# An antibody Fv against a biotin/lipoyl-binding protein

The target is a biotin/lipoyl-binding protein from Erysipelotrichia, possibly a single domain of it: MKIYKIKVNGKTYRVELESIEQVSTVPIKEKRKEEPKKILSDEGGKRVVSPIQGQISNIKVKVGNKVKKGDVLLIIEAMKLENEIVSSFDGEVAQILVTKGQNVKANEPVVIIE

The starting Fv, with heavy (HC) and light (LC) chains each numbered sequentially: VH: EVQLQQSGAELVKPGASVKLSCTASGFSITDDWIHWVKQRPEQGLEWIGRIFAGSGRTKYDPKFQGKATITADTSSNTAYLQLSSLTSEDTAVYYCARLPNEAYWGQGTTLTVSS VL: DIVLTQSQKFMSTSVGDRVSVTCKASQNIGYLVAWYQQKPGQSPKALIYSASNRHSGVPDRFTGSGSGTDFTLTISNVQSEDLAEYFCQQYYRLPYTFGGGTKLEIK

In silico complex, binder last:
Amino acid sequence: MKIYKIKVNGKTYRVELESIEQVSTVPIKEKRKEEPKKILSDEGGKRVVSPIQGQISNIKVKVGNKVKKGDVLLIIEAMKLENEIVSSFDGEVAQILVTKGQNVKANEPVVIIE
Amino acid sequence: EVQLQQSGAELVKPGASVKLSCTASGFSITDDWIHWVKQRPEQGLEWIGRIFAGSGRTKYDPKFQGKATITADTSSNTAYLQLSSLTSEDTAVYYCARLPNEAYWGQGTTLTVSS
Amino acid sequence: DIVLTQSQKFMSTSVGDRVSVTCKASQNIGYLVAWYQQKPGQSPKALIYSASNRHSGVPDRFTGSGSGTDFTLTISNVQSEDLAEYFCQQYYRLPYTFGGGTKLEIK
């Protein structure tokens, strides 16, 4: 258990940290983070999951379609209501994991975007 | 009605190359992945790779890189598997297929590599 | 690579029986498992996708179950035409991989 002294807006606080990890103190050049998944893009991809349990009533996209965040990918019927499932990512539809009429559970992957 | 019609059996000598074909009907190969799978009795089913002819994108199992080349001709609705530097280990039945949730397998092409 | 193990290579049963073919994945693959039937001298035929969804035209005596690492294909009321080899396949991650197969003999 260690107590640290931290200064915020000129005011000093004592805090207890559960853990501490030291990072490099050399100058950090601001660089846009890219590439961590570039090599693995087809292996795992970005998985859009269903937020709800229900039945696939319609699929609005095809493999190869380009999409942006918020674009409707498919429709799930739950409790007599149709719910639009939208892309959480910009990219290209790499795989559609479900078919019309299929029952899905919450958090089940439905589309892979790359 | 979906069909995948594969080319006929091949008997080839070691060191040669061969190009196997897979012609689709009932759908366009620009609309889905076409996969290639190798089957040998003792090794089972081995996924070789896939092509999305709409963009020309391919992916391979690393153990087939340098051995296999997957191409497509959208005008004839046909995918191809080319195998190079053939050895006896390439003797197998080769399938083209749509996988997995609208899966359909071609009838297979038997390749025999023998001197 | 994700390894799929079908621990029973060979099974023998009788018409009318119920049999279960198992498939164990080397890591969690969710529901992303398919099952195929290959009769002697024929190409594989699709049975199940997403662990439990039957393909069109597949008899309802074929059922799939499981998630995560343990998957089962159950054939109820086995028929003589079910003589085949059965393979599981994962499509969670490339390269796609198959189980080693389970040959079902009908007596």
């Amino acid at each position: 258990m260690k107590i640290y002294k931290i200064k915020v807006n000129g005011k000093t606080y004592r805090v207890e940290l559960e853990s501490i990890e030291q990072v490099s103190t050399v100058p950090i050049k601001e660089k846009r983070k890219e590439e961590p998944k570039k090599i693995l893009s087809d292996e795992g991809g970005k998985r859009v999951v269903s937020p709800i349990q229900g039945q696939i009533s319609n699929i609005k996209v095809k493999v190869g379609n380009k999409v942006k965040k918020g674009d409707v990918l498919l429709i799930i019927e739950a409790m007599k209501l149709e719910n639009e499932i939208v892309s959480s990512f910009d990219g290209e539809v790499a795989q559609i994991l479900v078919t019309k009429g299929q029952n899905v559970k919450a958090n089940e992957p439905v589309v892979i975007i790359e | 009605e979906v069909q995948l019609q594969q080319s006929g059996a091949e008997l080839v000598k070691p060191g040669a190359s061969v190009k196997l074909s897979c012609t689709a009907s009932g759908f366009s190969i620009t609309d889905d992945w076409i996969h290639w799978v190798k089957q040998r009795p003792e090794q089972g089913l081995e996924w070789i790779g896939r092509i999305f002819a709409g963009s020309g994108r391919t992916k391979y199992d690393p153990k087939f890189q340098g051995k296999a080349t997957i191409t497509a001709d959208t005008s004839s609705n046909t995918a191809y598997l080319q195998l190079s530097s053939l050895t006896s280990e390439d003797t197998a039945v080769y399938y083209c297929a749509r996988l997995p949730n609208e899966a359909y397998w071609g009838q297979g092409t038997t390749l025999t590599v023998s001197s | 690579d994700i390894v799929l193990t079908q621990s029973q290579k060979f099974m023998s049963t009788s018409v009318g029986d119920r049999v279960s073919v198992t498939c164990k994945a080397s890591q969690n693959i969710g529901y992303l498992v398919a099952w195929y039937q290959q009769k002697p001298g024929q190409s594989p035929k699709a049975l199940i996708y997403s662990a439990s969804n039957r393909h069109s035209g597949v008899p309802d005596r074929f059922t799939g179950s499981g998630s995560g690492t343990d998957f089962t294909l159950t054939i109820s009321n086995v028929q003589s035409e079910d003589l085949a080899e059965y393979f599981c396949q994962q499509y969670y991650r490339l390269p796609y991989t198959f189980g080693g197969g389970t040959k079902l003999e009908i007596k």

Every structure here is computed, and every verdict on binding comes from a prediction of the interface rather than a measurement.

## The loops facing target Q95, L97 and P109

Upon replacement of P to I at HC position 100, the complex is predicted to form far less readily. The proline, in CDR-H3, only grazes target Q95, yet with isoleucine the model finds no reliable binding arrangement. So slight a contact explains little, although a branched, greasy side chain may fit this spot poorly. The starting design remains the baseline.

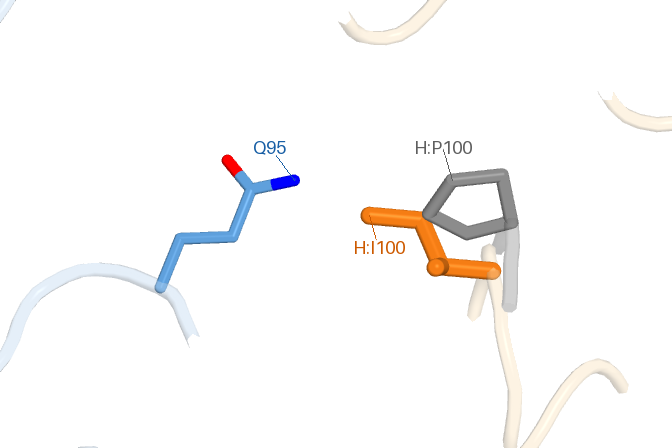
P to I at HC position 100 beside target Q95, with the old side chain gray, the new one orange and target residues blue. Dashes in these pictures mark polar contacts in a single prediction; the text goes by what most predictions agree on, which may be fewer bonds.

The next step, G to Y at LC position 30, makes for a better predicted binder. Glycine in this CDR-L1 position makes no lasting contact, whereas tyrosine lies against target E108 and P109. Aromatic rings pair well with proline, and the added surface plausibly accounts for the gain. The Fv also shifts: LC Y31 gains a hydrogen bond to the backbone of target P109, while HC N101 loses one to the backbone of target I96. LC Y30 joins the baseline.

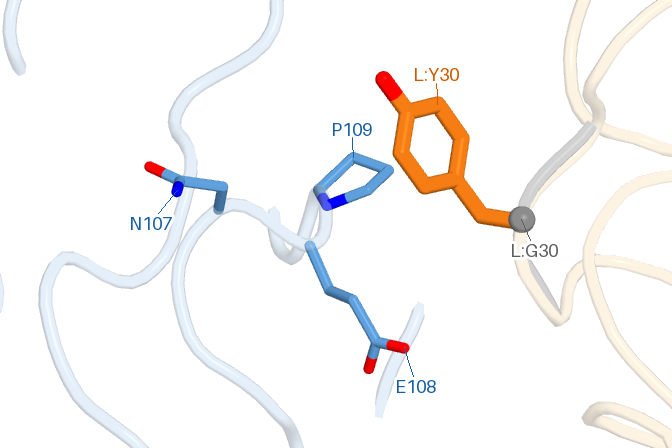
G to Y at LC position 30 near target N107, E108 and P109, with the old binder laid onto the new pose.

Predicted binding after Y to F at LC position 91 is sharply reduced. The tyrosine, in CDR-L3, rests against target L97, and phenylalanine leaves the complex without a dependable pose. Only a hydroxyl is removed, and the contacts do not show why it matters so much. LC Y91 stays.

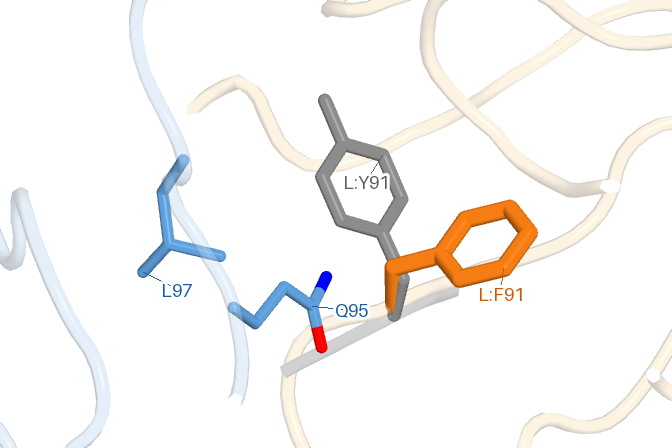
Y to F at LC position 91, with target Q95 and L97.

## CDR-H2 and the surrounding loops

For R to W at HC position 50, the forecast is much worse binding. The arginine, in CDR-H2, forms a salt bridge with target E114; with tryptophan, no convincing complex emerges. A rigid, neutral ring probably cannot stand in for a flexible cation that reaches a carboxylate. The baseline keeps HC R50.

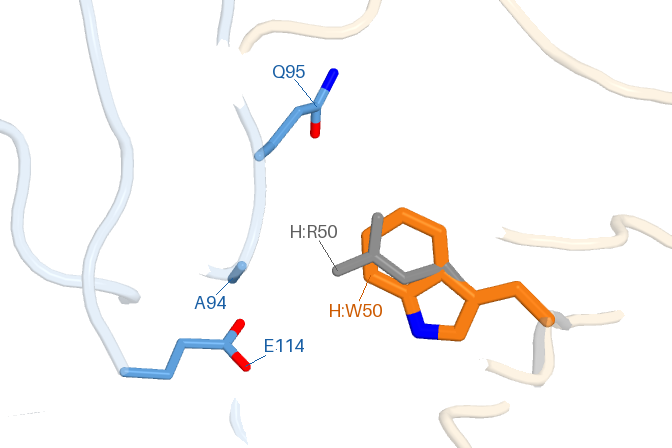
R to W at HC position 50 near target A94, Q95 and E114, with the variant laid onto the earlier design's pose.

With N to S at LC position 53, predicted affinity is essentially unaltered. The asparagine, in CDR-L2, merely brushes target T99 and Q102. The shorter serine makes no steady contact, and the pose moves a little or more without apparent cost, suggesting that these touches contribute little. The replacement is not adopted.

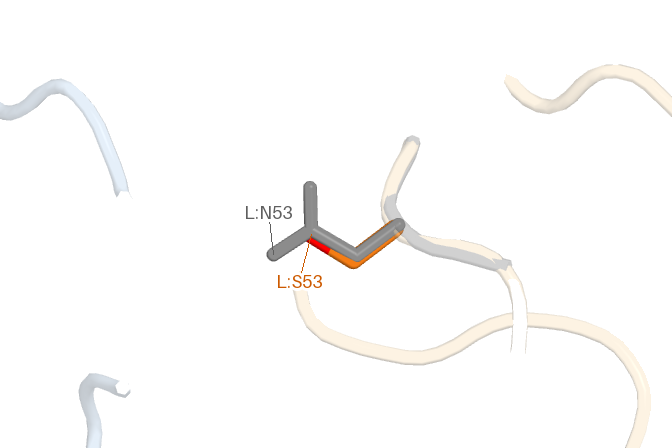
N to S at LC position 53, with the old binder laid onto the new pose and no target residue close enough to draw.

When K to N at HC position 59 is combined with N to Y at HC position 101, the modelled complex forms much less readily. The lysine's salt bridge with target E114 disappears, and asparagine offers no contact in its place. At position 101, faint contacts with target I96, L97 and T99 give way to a tyrosine that leans on L97 and hydrogen-bonds to its backbone. The lost charge pair may outweigh that addition, or the ring may itself be unwelcome; this step cannot separate them. Neither replacement is kept.

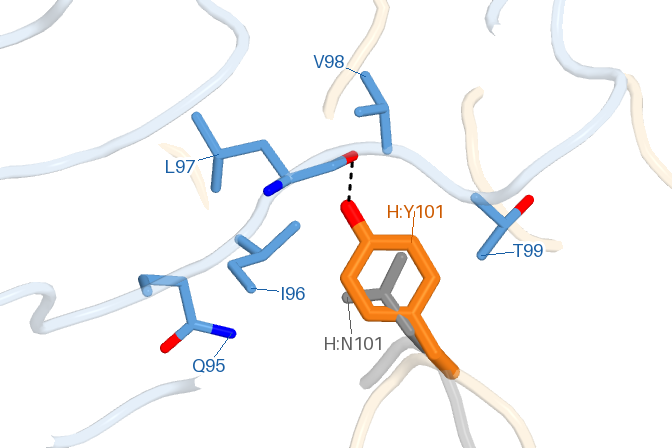
N to Y at HC position 101, with target Q95, I96, L97, V98 and T99.

Against the target, Y to Q at LC position 92 is expected to make a worse binder. This CDR-L3 tyrosine both packs against target R47 and holds it through a backbone hydrogen bond. Glutamine preserves the bond but loses the packing, and the pose shifts. An aromatic face suits the long, cationic side chain of arginine, which likely explains the difference. LC Y92 is retained.

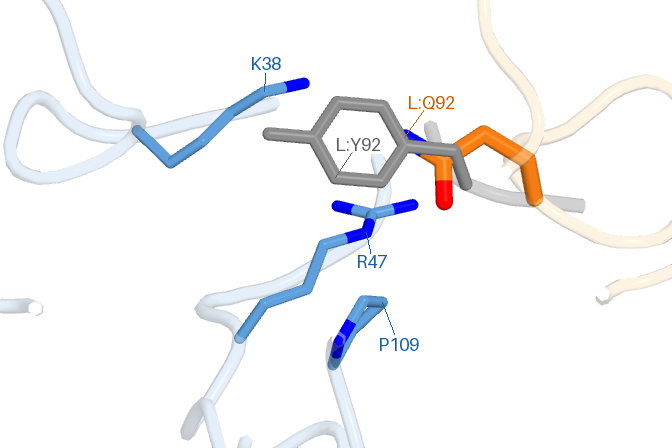
Y to Q at LC position 92, with target K38, R47 and P109.

Binding after T to I at HC position 58 is improved, as modelled. Neither side chain at this CDR-H2 position makes a steady contact with the target. The pose changes, however, and nearby HC S55 acquires a hydrogen bond to target E92. The benefit therefore seems indirect, perhaps arising from how the loop is presented. HC I58 enters the baseline.

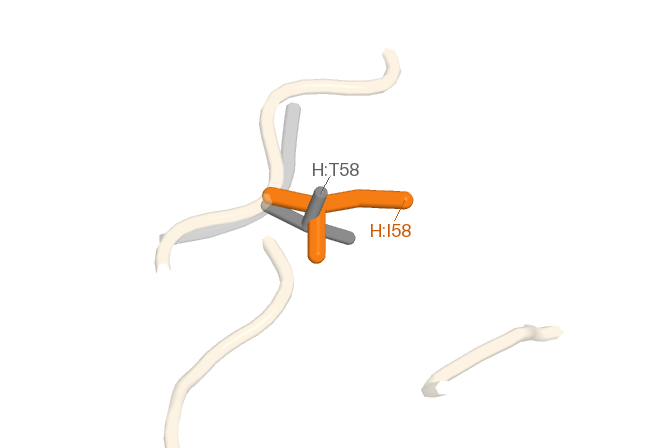
T to I at HC position 58, with no target residue close enough to draw.

For S to Y at HC position 55 together with N to T at LC position 53, the prediction is far worse binding. Tyrosine trades the serine's hydrogen bond to target E92 for packing against target G64, and HC R57 stops packing against E92. The LC threonine gives up the asparagine's light touch on target T99 and Q102. Since serine is tolerated at LC position 53, suspicion falls on the bulky tyrosine, although it is not tested alone. The baseline is unchanged.

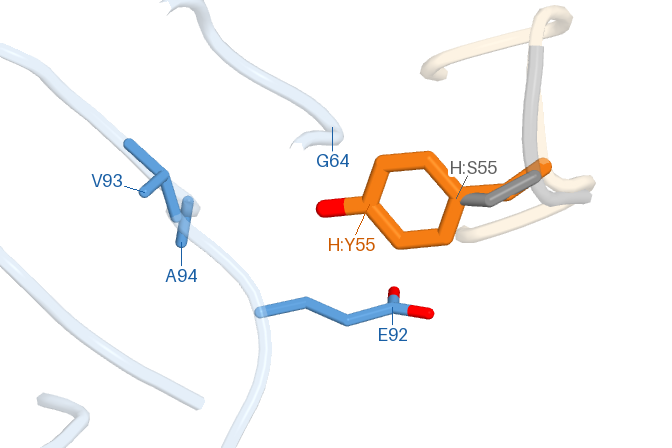
S to Y at HC position 55, with target G64, E92, V93 and A94.

## The surfaces at target L97 and V63

Computed affinity with S to H at LC position 50 is compromised. The serine, in CDR-L2, sits at the edge of contact with target L97 and Q102. Histidine hydrogen-bonds to the L97 backbone and presses against L97 and V98, but the pose shifts and LC Y91 loses its own packing on L97. The new contacts appear to come at the expense of a better overall fit, and LC S50 stays.

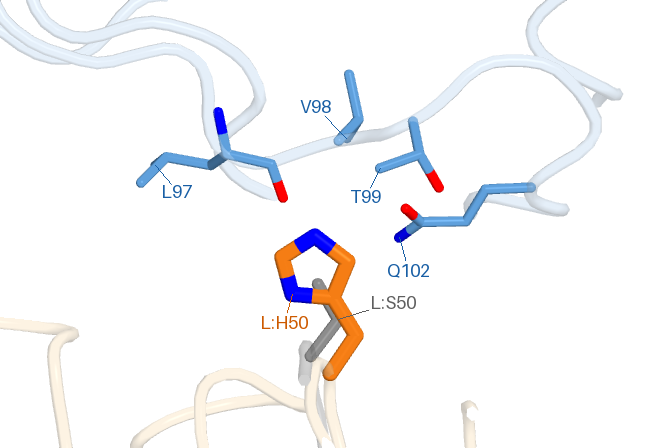
S to H at LC position 50, with target L97, V98, T99 and Q102.

Upon L to M at LC position 32, the complex is expected to form far less readily. Leucine in this CDR-L1 position lies against target L97; methionine does too, and also reaches target P109. These contacts do not explain the drop, though a longer, more flexible chain may be costly to accommodate. Methionine is not carried forward.

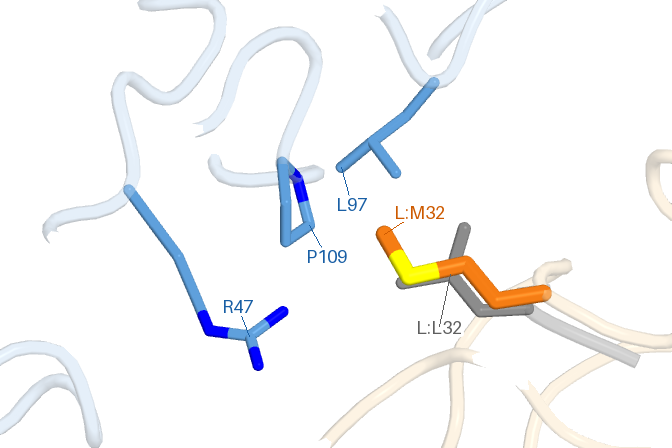
L to M at LC position 32, with target R47, L97 and P109.

Replacing F to W at HC position 52 makes for a much worse binder in the model. Phenylalanine covers target V63 and G64, and tryptophan extends that coverage to target E92. The Fv moves, losing both the salt bridge from HC R50 to target E114 and the hydrogen bond from HC S55 to target E92. The larger ring seems to disturb the polar contacts around it, so the baseline keeps HC F52.

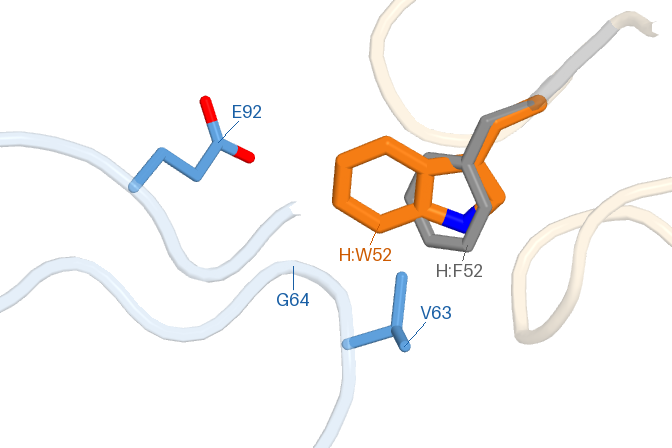
F to W at HC position 52 near target V63, G64 and E92, with the old binder laid onto the new pose.

Predicted binding after P to D at HC position 100 and L to V at LC position 32 is improved. The direct contacts hardly change: aspartate skims target Q95 as proline does, and valine still meets target L97. The gains lie nearby. HC N101 recovers its hydrogen bond to the backbone of target I96, LC S50 forms one to the backbone of L97, and LC Y31 now packs against L97.

A shorter side chain at LC position 32 may let the Fv settle closer, which would fit the poor result with methionine. At HC position 100, the contrast with isoleucine suggests that the identity of the new residue matters more than simply removing proline. Neither replacement can be credited alone, and both join the baseline.

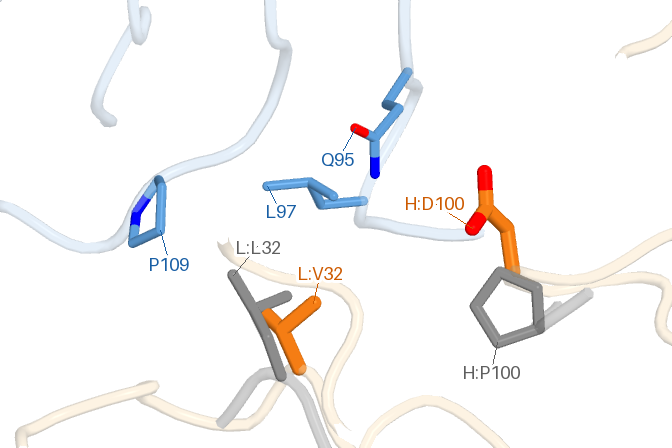
L to V at LC position 32 and P to D at HC position 100, with target Q95, L97 and P109.

## The charges at target E92, E114 and R47

The outlook for R to E at HC position 57 is much worse predicted binding. This CDR-H2 arginine lies along target E92 and forms salt bridges with both E92 and E114. With glutamate, the model cannot place the Fv with confidence, presumably because attraction to these carboxylates becomes repulsion. The replacement is dropped.

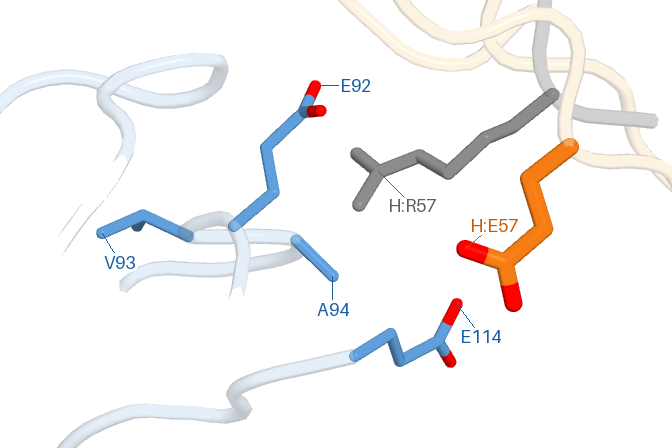
R to E at HC position 57, with target E92, V93, A94 and E114.

With R to L at HC position 57, predicted affinity is severely compromised. Leucine cannot form the salt bridges and scarcely reaches target E92 and E114. In the shifted pose, LC R93 gains packing and a salt bridge with target D42, without making up the loss. Because a neutral residue also fares badly, the positive charge itself appears to be important. HC R57 remains.

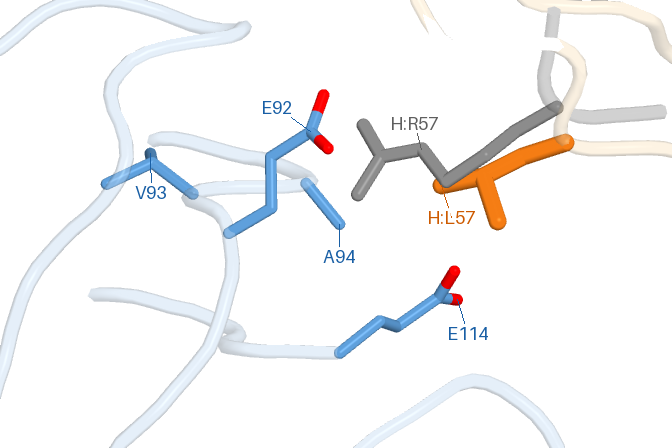
R to L at HC position 57, with target E92, V93, A94 and E114.

Upon R to W at LC position 93, the complex is predicted to form about as readily. The CDR-L3 arginine sits near the like charge of target R47. Tryptophan removes that pairing and packs against R47, while LC Y92 gains contact with target L97. The contacts look more favorable and do not explain the absence of a gain. The baseline keeps LC R93.

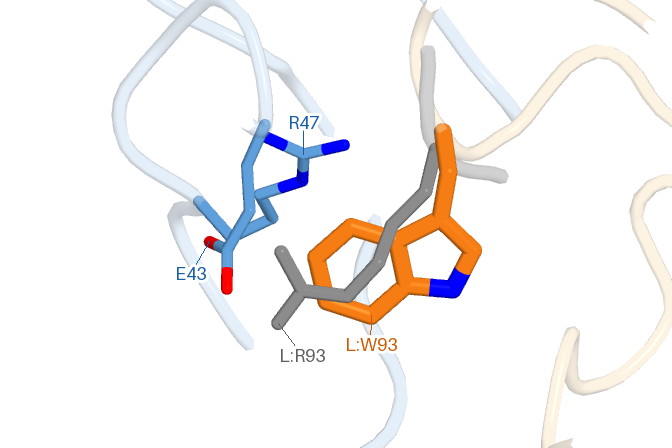
R to W at LC position 93, with target E43 and R47.

## What the target asks of a binder

The best design carries G to Y at LC position 30, L to V at LC position 32, T to I at HC position 58 and P to D at HC position 100. It has a confidently modelled interface and is predicted to bind far better than the start.

Its sequence is: VH: EVQLQQSGAELVKPGASVKLSCTASGFSITDDWIHWVKQRPEQGLEWIGRIFAGSGRIKYDPKFQGKATITADTSSNTAYLQLSSLTSEDTAVYYCARLDNEAYWGQGTTLTVSS VL: DIVLTQSQKFMSTSVGDRVSVTCKASQNIYYVVAWYQQKPGQSPKALIYSASNRHSGVPDRFTGSGSGTDFTLTISNVQSEDLAEYFCQQYYRLPYTFGGGTKLEIK

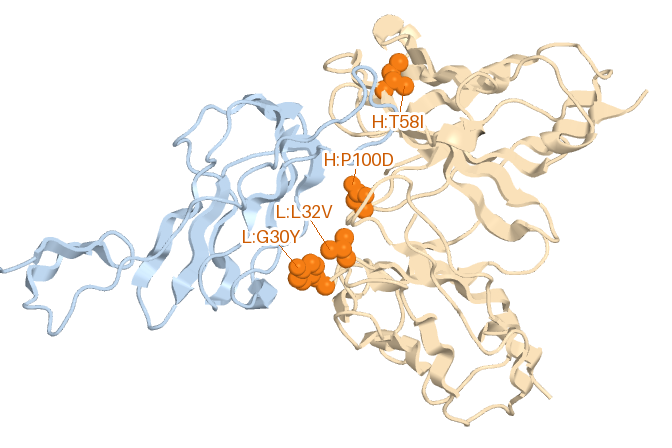
The whole final complex, with the target pale blue, the binder pale orange and the side chains that differ from the start as orange spheres.

The predictions favor positive charge opposite target E92 and E114, supplied by HC R50 and R57. Beside them, they favor a small hydrogen-bonding serine at HC position 55, isoleucine at HC position 58, and phenylalanine over tryptophan at HC position 52, against target V63 and G64.

Along target A94 to L97, the preferred model relies on hydrogen bonds: HC W33, HC N101 and LC S50 reach the backbone, while HC R50, LC Y96 and the backbone of LC Y91 engage Q95. Compact LC V32, paired with HC D100, suits this region. Tyrosines supply much of the packing, with LC Y30 on target E108 and P109, LC Y31 on L97, V98 and E108, LC Y49 on T99, and LC Y92 on R47 and P109. LC positions 53 and 93 each tolerate the single replacement tried there.

The predictions argue against removing the CDR-H2 positive charges, the hydroxyl of LC Y91 or the ring of LC Y92, and against isoleucine at HC position 100. They also disfavor longer or bulkier side chains at LC positions 32 and 50 and HC position 52, where extra contact accompanies weaker predicted binding.